Interviewer: The target is an HTH luxR-type domain-containing protein from Enterobacteriaceae.

Target sequence: MTKAYNLNVLRNLFPELTKMQIEVSALYSLGCTYEVIADIHHISPNTVRSHLRESTKALNVDGHESLRAVFLLRTHIHILEKVTK

Starting nanobody, numbered sequentially along the chain: QVQLVESGGGLVQAGGSLRLSCAASGSLFNVVLMGWYRQAPGKQRELVAAITPRGKAMYADSVKGRFTISRDNAKNTVYLQMNSLKPGDTAVYYCNLLLIRGDILFDYWGQGTQVTVSS

Predicted complex (target, then binder):
Amino acid sequence: MTKAYNLNVLRNLFPELTKMQIEVSALYSLGCTYEVIADIHHISPNTVRSHLRESTKALNVDGHESLRAVFLLRTHIHILEKVTK
Amino acid sequence: QVQLVESGGGLVQAGGSLRLSCAASGSLFNVVLMGWYRQAPGKQRELVAAITPRGKAMYADSVKGRFTISRDNAKNTVYLQMNSLKPGDTAVYYCNLLLIRGDILFDYWGQGTQVTVSS
Repeated sequence: MTKAYNLNVLRNLFPELTKMQIEVSALYSLGCTYEVIADIHHISPNTVRSHLRESTKALNVDGHESLRAVFLLRTHIHILEKVTK
Repeated sequence: QVQLVESGGGLVQAGGSLRLSCAASGSLFNVVLMGWYRQAPGKQRELVAAITPRGKAMYADSVKGRFTISRDNAKNTVYLQMNSLKPGDTAVYYCNLLLIRGDILFDYWGQGTQVTVSS
């Protein structure tokens, strides 16, 4: 099964976040470690942590697990809205 | 545009070893991650291991110390060496490839290969 995810749709779901913040948060929500995300984007793990922290502030949530929960929730609600009518 | 060909699954006794291979072909620029997921009957698909093009690996806690992921960049192939196999490792193992091209994240999956660990 092959899926493609339009990151511009993610920008619409997360207007609070920059493009880099969306990419980092998406990989984090998929279960990637800070070190893997850092290697993918050629940045330090500390920079990844900073992107995640800024994302939690932008979404007004506490901690990275809440960030993951909000990210997954908004994307799941979007999918449900597309299939219900 | 991307094809994933898996091999190496089969039946093995507990304590044994298997090595899975996944060869990728097609339009492979901007690959960000390759790895393995597994799904047992009645369970959700779960990450087993993944590796970046530069060699950074991650593992599920349940397989840490027993499984090793590696890649051969020249062959665009990733390997999963599975040692000290337990009946709980029985599942279909799927090769996965993520790439980002422009504003699109592509999520490719192989057909899966059965791994069965007998007690």

All structures and effects on binding here are computed, and none has been measured.

The first mutant of the binder is T52→I/Y108→R. What do the old residues touch, and how does it fare?

Designer: T52, in CDR2, lies against target V36 and hydrogen-bonds to D39, while Y108, in CDR3, rests on target T2. The mutant comes out behind the start in the prediction, with no reliable pose. Isoleucine lacks threonine's hydroxyl, which may matter, but either edit could be responsible.

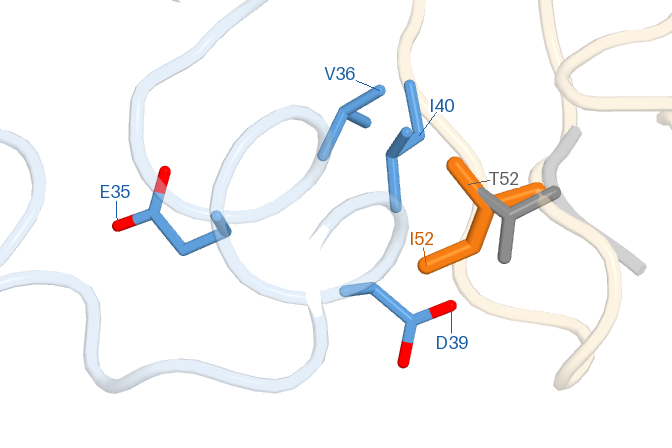
T52→I on the earlier pose, near target V36 and D39, with the old side chain gray, the new orange and target residues blue. Throughout, dashed lines are the polar contacts of just the one model drawn; only those that persist from model to model count as bonds in the text.

Interviewer: What about L105→Y/D107→G?

Designer: These CDR3 residues pair backbone to backbone with a target strand, L105 at Y5 and D107 at K3, and pack against the same partners. The modelled interaction gets stronger, making this the running best. Both backbone bonds survive, and tyrosine reaches further, to target L7 and L27. Covering those leucines plausibly helps, though removing aspartate may contribute.

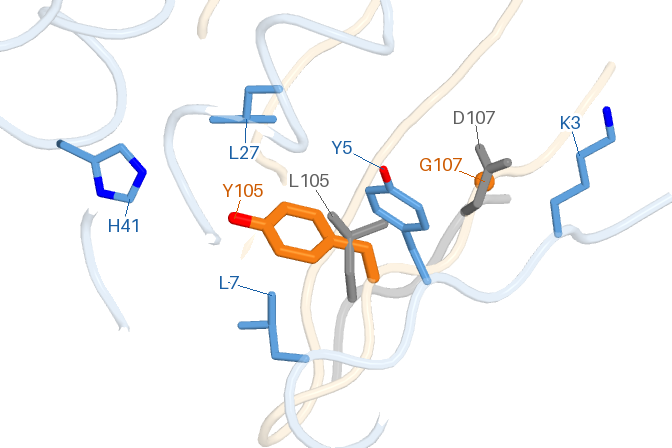
L105→Y/D107→G with target K3, Y5, L7 and L27.

Interviewer: On that background, T52→S/D103→E?

Designer: T52 bonds to target D39, and D103 to target N8 and the backbone of L7. This pair is predicted to bind more weakly, and its placement is uncertain. Serine keeps the hydroxyl and glutamate the charge, so shape may be the issue, perhaps threonine's missing methyl.

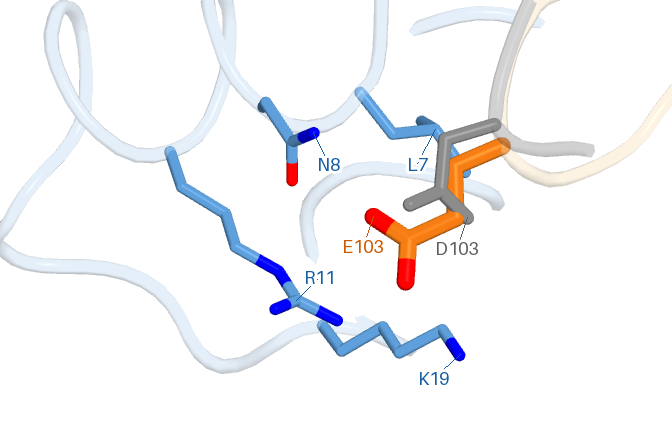
D103→E with target L7, N8, R11 and K19.

Interviewer: How does V32→A/G107→A do?

Designer: V32, in CDR1, touches target I40, and G107 makes a backbone bond with target K3. The mutant falls behind the running best in the prediction and finds no dependable pose. Alanine may be too short to cover I40, but the edits can't be separated.

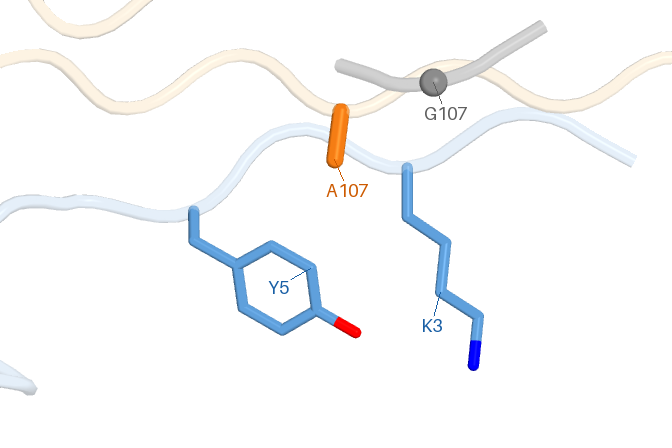
G107→A with target K3 and Y5.

Interviewer: And L33→Y/M58→W/G107→D?

Designer: Binder L33 grazes target C32 and V36, M58 lies across target C32, T33 and V36, and G107 pairs with K3. The modelled interaction gets much weaker, with no trustworthy pose. Two large rings might crowd the same patch, and the returning aspartate could add to the cost.

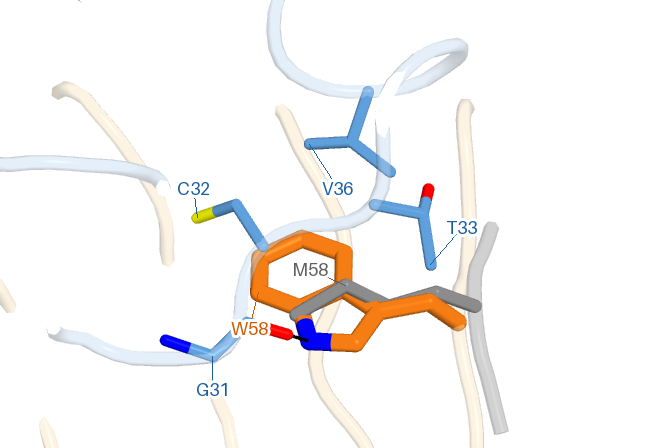
M58→W with target G31, C32, T33 and V36.

Interviewer: What happens with Y105→F/F106→M?

Designer: Y105 covers target Y5, L7 and L27, and F106 sits on target T2. The prediction is about level, so the running best stays. The pose shifts, however. F105 now contacts target L7, L10, E23, A26 and L27, while M106 only brushes Y5 and N6. The backbone pairing slides, with 105 bonding to L7 and 107 to Y5, so gains may simply offset losses.

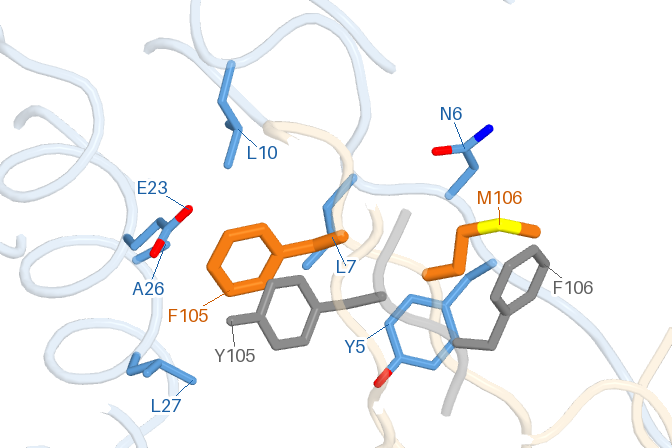
Y105→F/F106→M with target Y5, N6, L7, L10, E23, A26 and L27.

Interviewer: Where does M58→Q/F106→Y land?

Designer: M58 rests on target C32, T33 and V36, and F106 on T2. The mutant is predicted to bind more tightly and becomes the running best. Glutamine preserves methionine's packing and adds hydrogen bonds to the backbone of target G31 and T33. Y106 still sits on T2, so the amide is the likelier source of the gain.

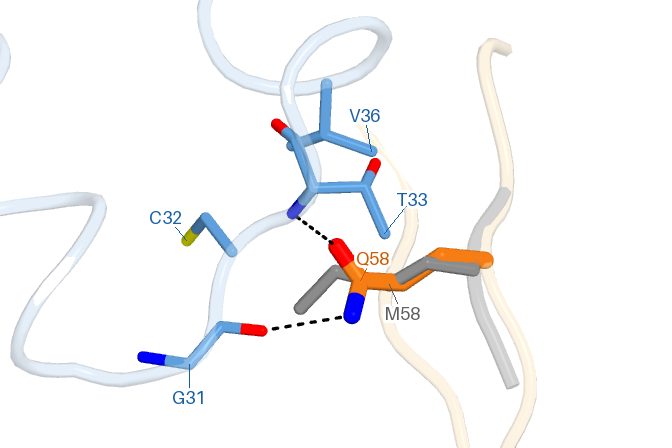
M58→Q with target G31, C32, T33 and V36.

Interviewer: Then R54→M/Q58→G?

Designer: R54 forms a salt bridge with target D39 and a hydrogen bond with H42, and Q58 holds the backbone of target G31 and T33. This comes out far behind in the prediction, without a credible pose. Neither replacement side chain can make those bonds, which probably leaves CDR2 poorly anchored.

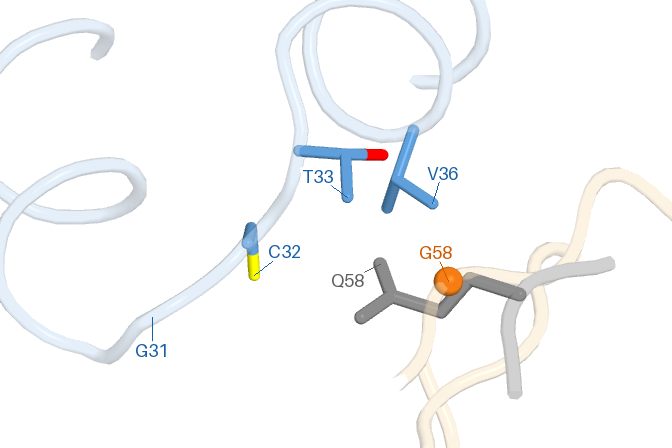
Q58→G with target G31, C32, T33 and V36.

Interviewer: What does G107→Q/Y108→Q do?

Designer: G107 pairs with target K3, and Y108 only skims target M1 and T2. The modelled interaction strengthens, and both edits enter the running best. Q107 bonds to the backbone of T2 and packs against A4, while Q108 rests on M1 and bonds to its backbone. Elsewhere, binder L98 gains target L30, though D103 loses a salt bridge to target K19. A better hold on the target's N-terminus may explain the result.

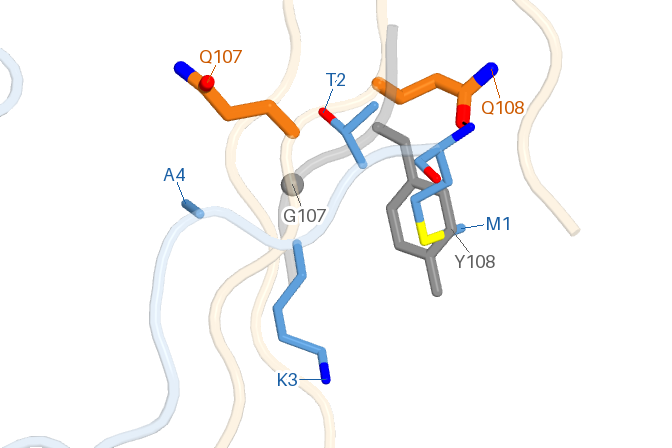
G107→Q/Y108→Q with target M1, T2, K3 and A4.

Interviewer: How about T52→V/Y105→K?

Designer: T52 touches target V36 and bonds to D39. Y105 pairs with target A4 and Y5, and covers L7 and L27. Predicted binding is much weaker, and no pose is convincing. Valine mimics threonine's shape without its hydroxyl, and lysine brings charge to a greasy patch; either could be costly.

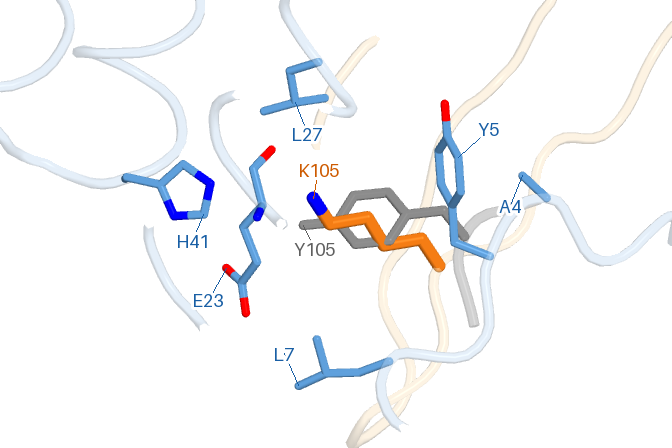
Y105→K with target A4, Y5, L7, E23, L27 and H41.

Interviewer: And R54→K/R101→K?

Designer: R54 engages target D39 and H42, whereas R101 hardly reaches target M1. The modelled interaction is essentially unchanged, and the arginines stay. K54 still touches D39 and bonds to H42, but without the salt bridge, and K101 has no lasting contact. That bridge may therefore be dispensable when the other contacts remain.

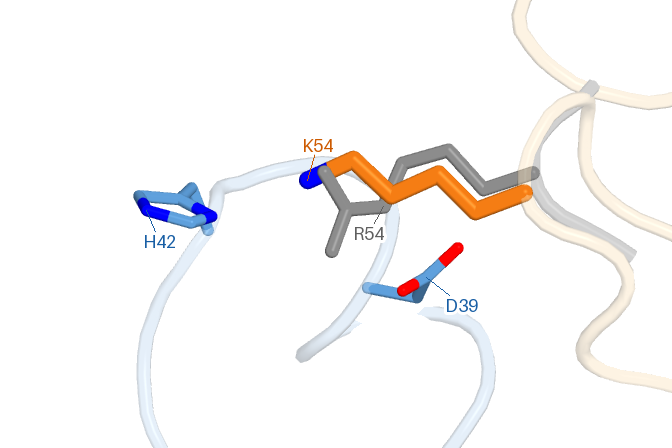
R54→K with target D39 and H42.

Interviewer: What comes of K56→Y/I104→L?

Designer: K56 lies along target E35, V36 and D39, and I104 against target K3 and N6. The prediction puts this mutant behind. Tyrosine loses V36 and leucine loses K3. Besides that thinner packing, removing a positive charge beside two acidic residues may hurt.

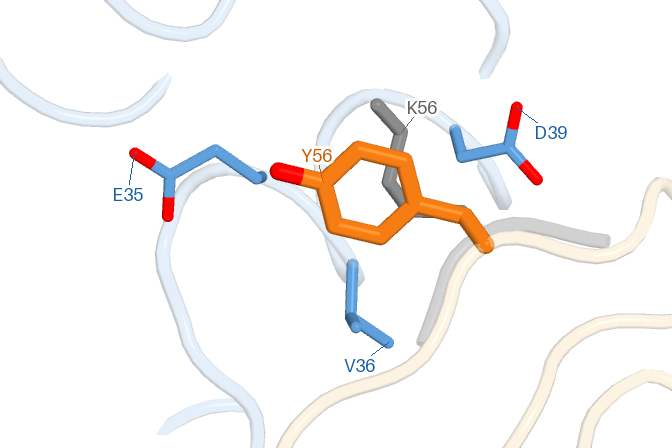
K56→Y with target E35, V36 and D39.

Interviewer: What about I100→L/D103→E?

Designer: I100 has no consistent contact, and D103 bonds to target N8 and the backbone of L7. The pair comes out ahead in the prediction and is the new running best. L100 just reaches L7. E103 keeps the backbone bond and trades the N8 hydrogen bond for a salt bridge with target R11, which its extra length may favor. Since glutamate works here, serine looks the likelier culprit in T52→S/D103→E, although the background differs.

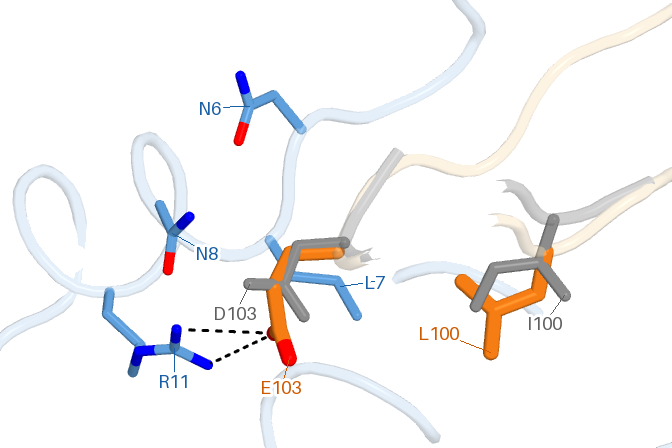
I100→L/D103→E with target N6, L7, N8 and R11.

Interviewer: How does Y105→L/Q107→D fare?

Designer: Y105 spans target Y5, L7 and L27, while Q107 pairs with target T2 and touches A4. Restoring the starting residues makes the modelled interaction far weaker. L105 touches only Y5, and D107 pairs with K3 instead, also bonding to Y5. Binder I104 swaps target K3 and N6 for A4. Uncovered leucines and a rearranged strand probably both count.

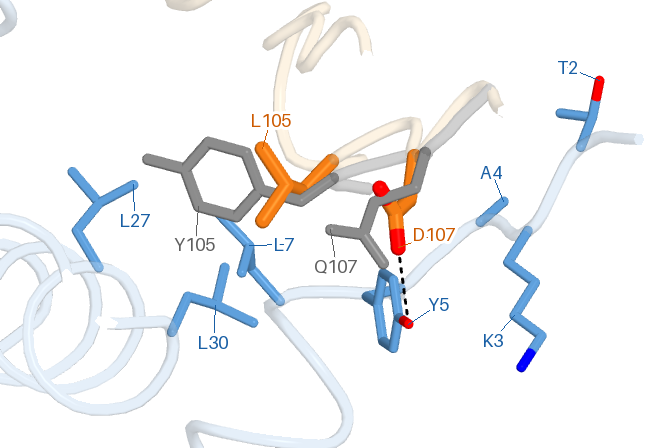
Y105→L/Q107→D with target T2, K3, A4, Y5, L7, L27 and L30.

Interviewer: And V32→L/L33→V/G102→D?

Designer: By now binder V32 makes only glancing contact with target I40, as L33 does with target C32 and V36. G102 has no steady partner. Predicted binding is tighter, so all three join the running best. L32 and V33 both settle against I40, and Y105 gains target A26. D102 stays clear of the target, which suggests that better hydrophobic cover of I40 drives the gain.

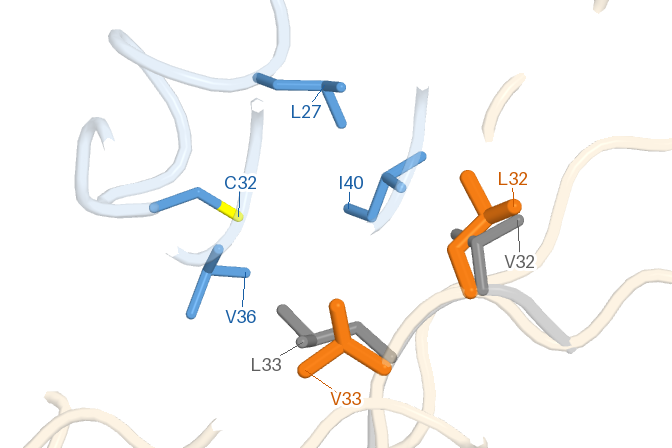
V32→L/L33→V with target L27, C32, V36 and I40.

Interviewer: What happens with E103→W/Q107→V?

Designer: E103 pairs with target L7 and forms a salt bridge with R11, and Q107 pairs with target T2. The mutant ends up far behind in the prediction. Tryptophan spreads over target L7, N8, R11, K19 and I22, but the salt bridge goes, and V107 pairs with K3. Broader contact apparently can't make up for the lost charge pairing, the altered strand, or both.

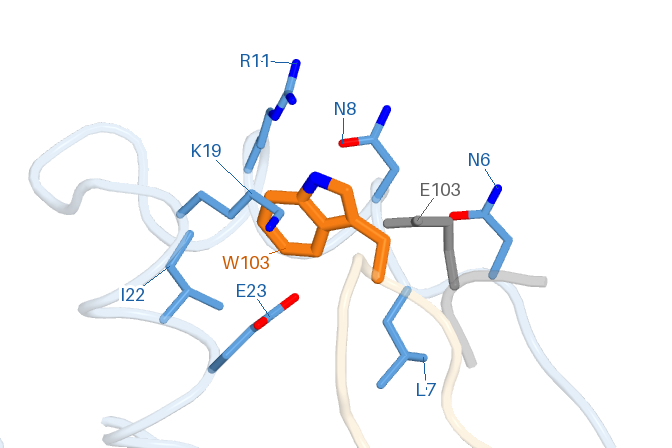
E103→W with target L7, N8, R11, K19, I22 and E23.

Interviewer: Then L32→N/Y105→E?

Designer: L32 covers target I40, and Y105 covers target L7, A26 and L27. This is predicted to bind much more weakly. The pose moves, N32 loses hold of the target, and E105 is left with a backbone bond to target N6. Binder E103 no longer pairs with L7. Polar side chains seem poorly suited to these hydrophobic surfaces.

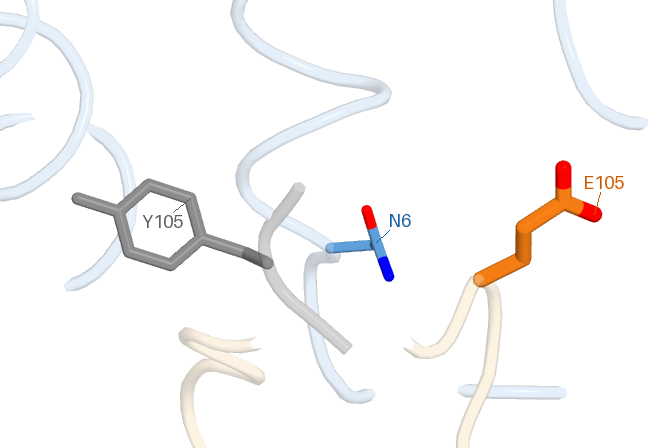
Y105→E near target N6, with the old binder laid onto the new pose.

Interviewer: How about T52→K/Y106→G?

Designer: T52 sits against target V36 and bonds to D39, and Y106 now rests on target M1 and K3. The modelled interaction weakens sharply, and the binder can't be placed with confidence. Despite the nearby acid, lysine may be too long for this spot, while glycine removes packing and could loosen the strand.

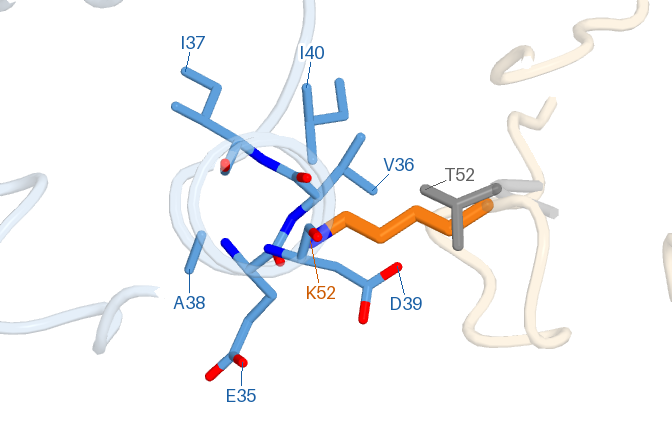
T52→K on the earlier pose, near target E35, V36, D39 and I40.

Interviewer: And L32→V/Y105→L?

Designer: L32 touches target I40, while Y105 pairs with target A4 and Y5 and covers L7, A26 and L27. This mutant comes out well behind in the prediction, by a large margin. V32 still reaches I40. L105 contacts Y5, L27 and L30, but loses L7, A26 and the bond to A4. That points toward the missing ring, though valine may share the cost.

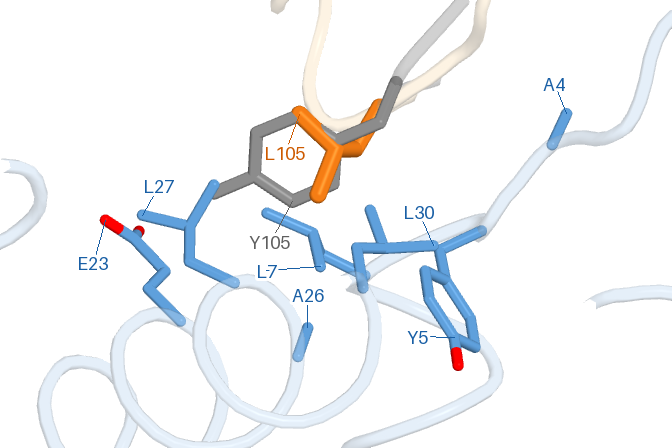
Y105→L with target A4, Y5, L7, A26, L27 and L30.

Interviewer: Which design is best overall?

Designer: The running best after V32→L/L33→V/G102→D. It also carries M58→Q, I100→L, D103→E, L105→Y, F106→Y, D107→Q and Y108→Q. It comes out far ahead of the start in the prediction, with a confidently modelled interface.

Final sequence: QVQLVESGGGLVQAGGSLRLSCAASGSLFNVLVMGWYRQAPGKQRELVAAITPRGKAQYADSVKGRFTISRDNAKNTVYLQMNSLKPGDTAVYYCNLLLLRDEIYYQQWGQGTQVTVSS

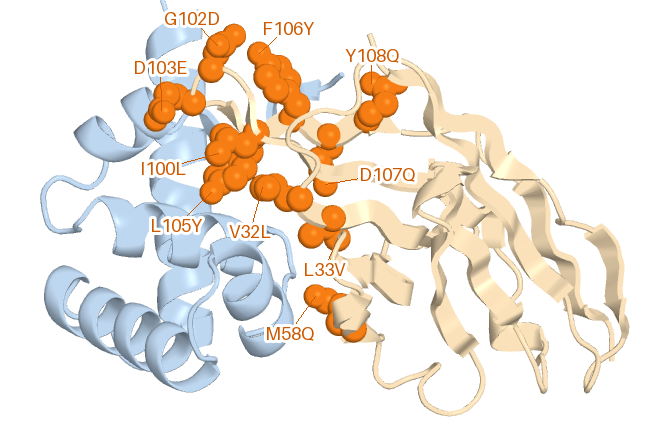
The final complex, with the target pale blue, the binder pale orange and side chains that differ from the start as orange spheres.

Interviewer: What does this target want from a binder?

Designer: The predictions favor a CDR3 that pairs with the backbone of the target's N-terminal stretch, from M1 to L7. They prefer an aromatic ring at binder 105 over target L7, A26 and L27, glutamate at 103 facing target R11, and glutamines at 107 and 108.

On the target's helical side, they favor aliphatic residues at binder 32 and 33 against I40, threonine at 52 bonding to D39, and basic residues at 54 and 56 near the acidic surface. Glutamine at 58 adds bonds to the backbone of target G31 and T33.

Because the edits come in combinations, individual credit remains an inference. Still, the predictions argue against leucine or a charge at 105, replacing T52, a tiny or polar residue at 32, and tryptophan at 58 or 103.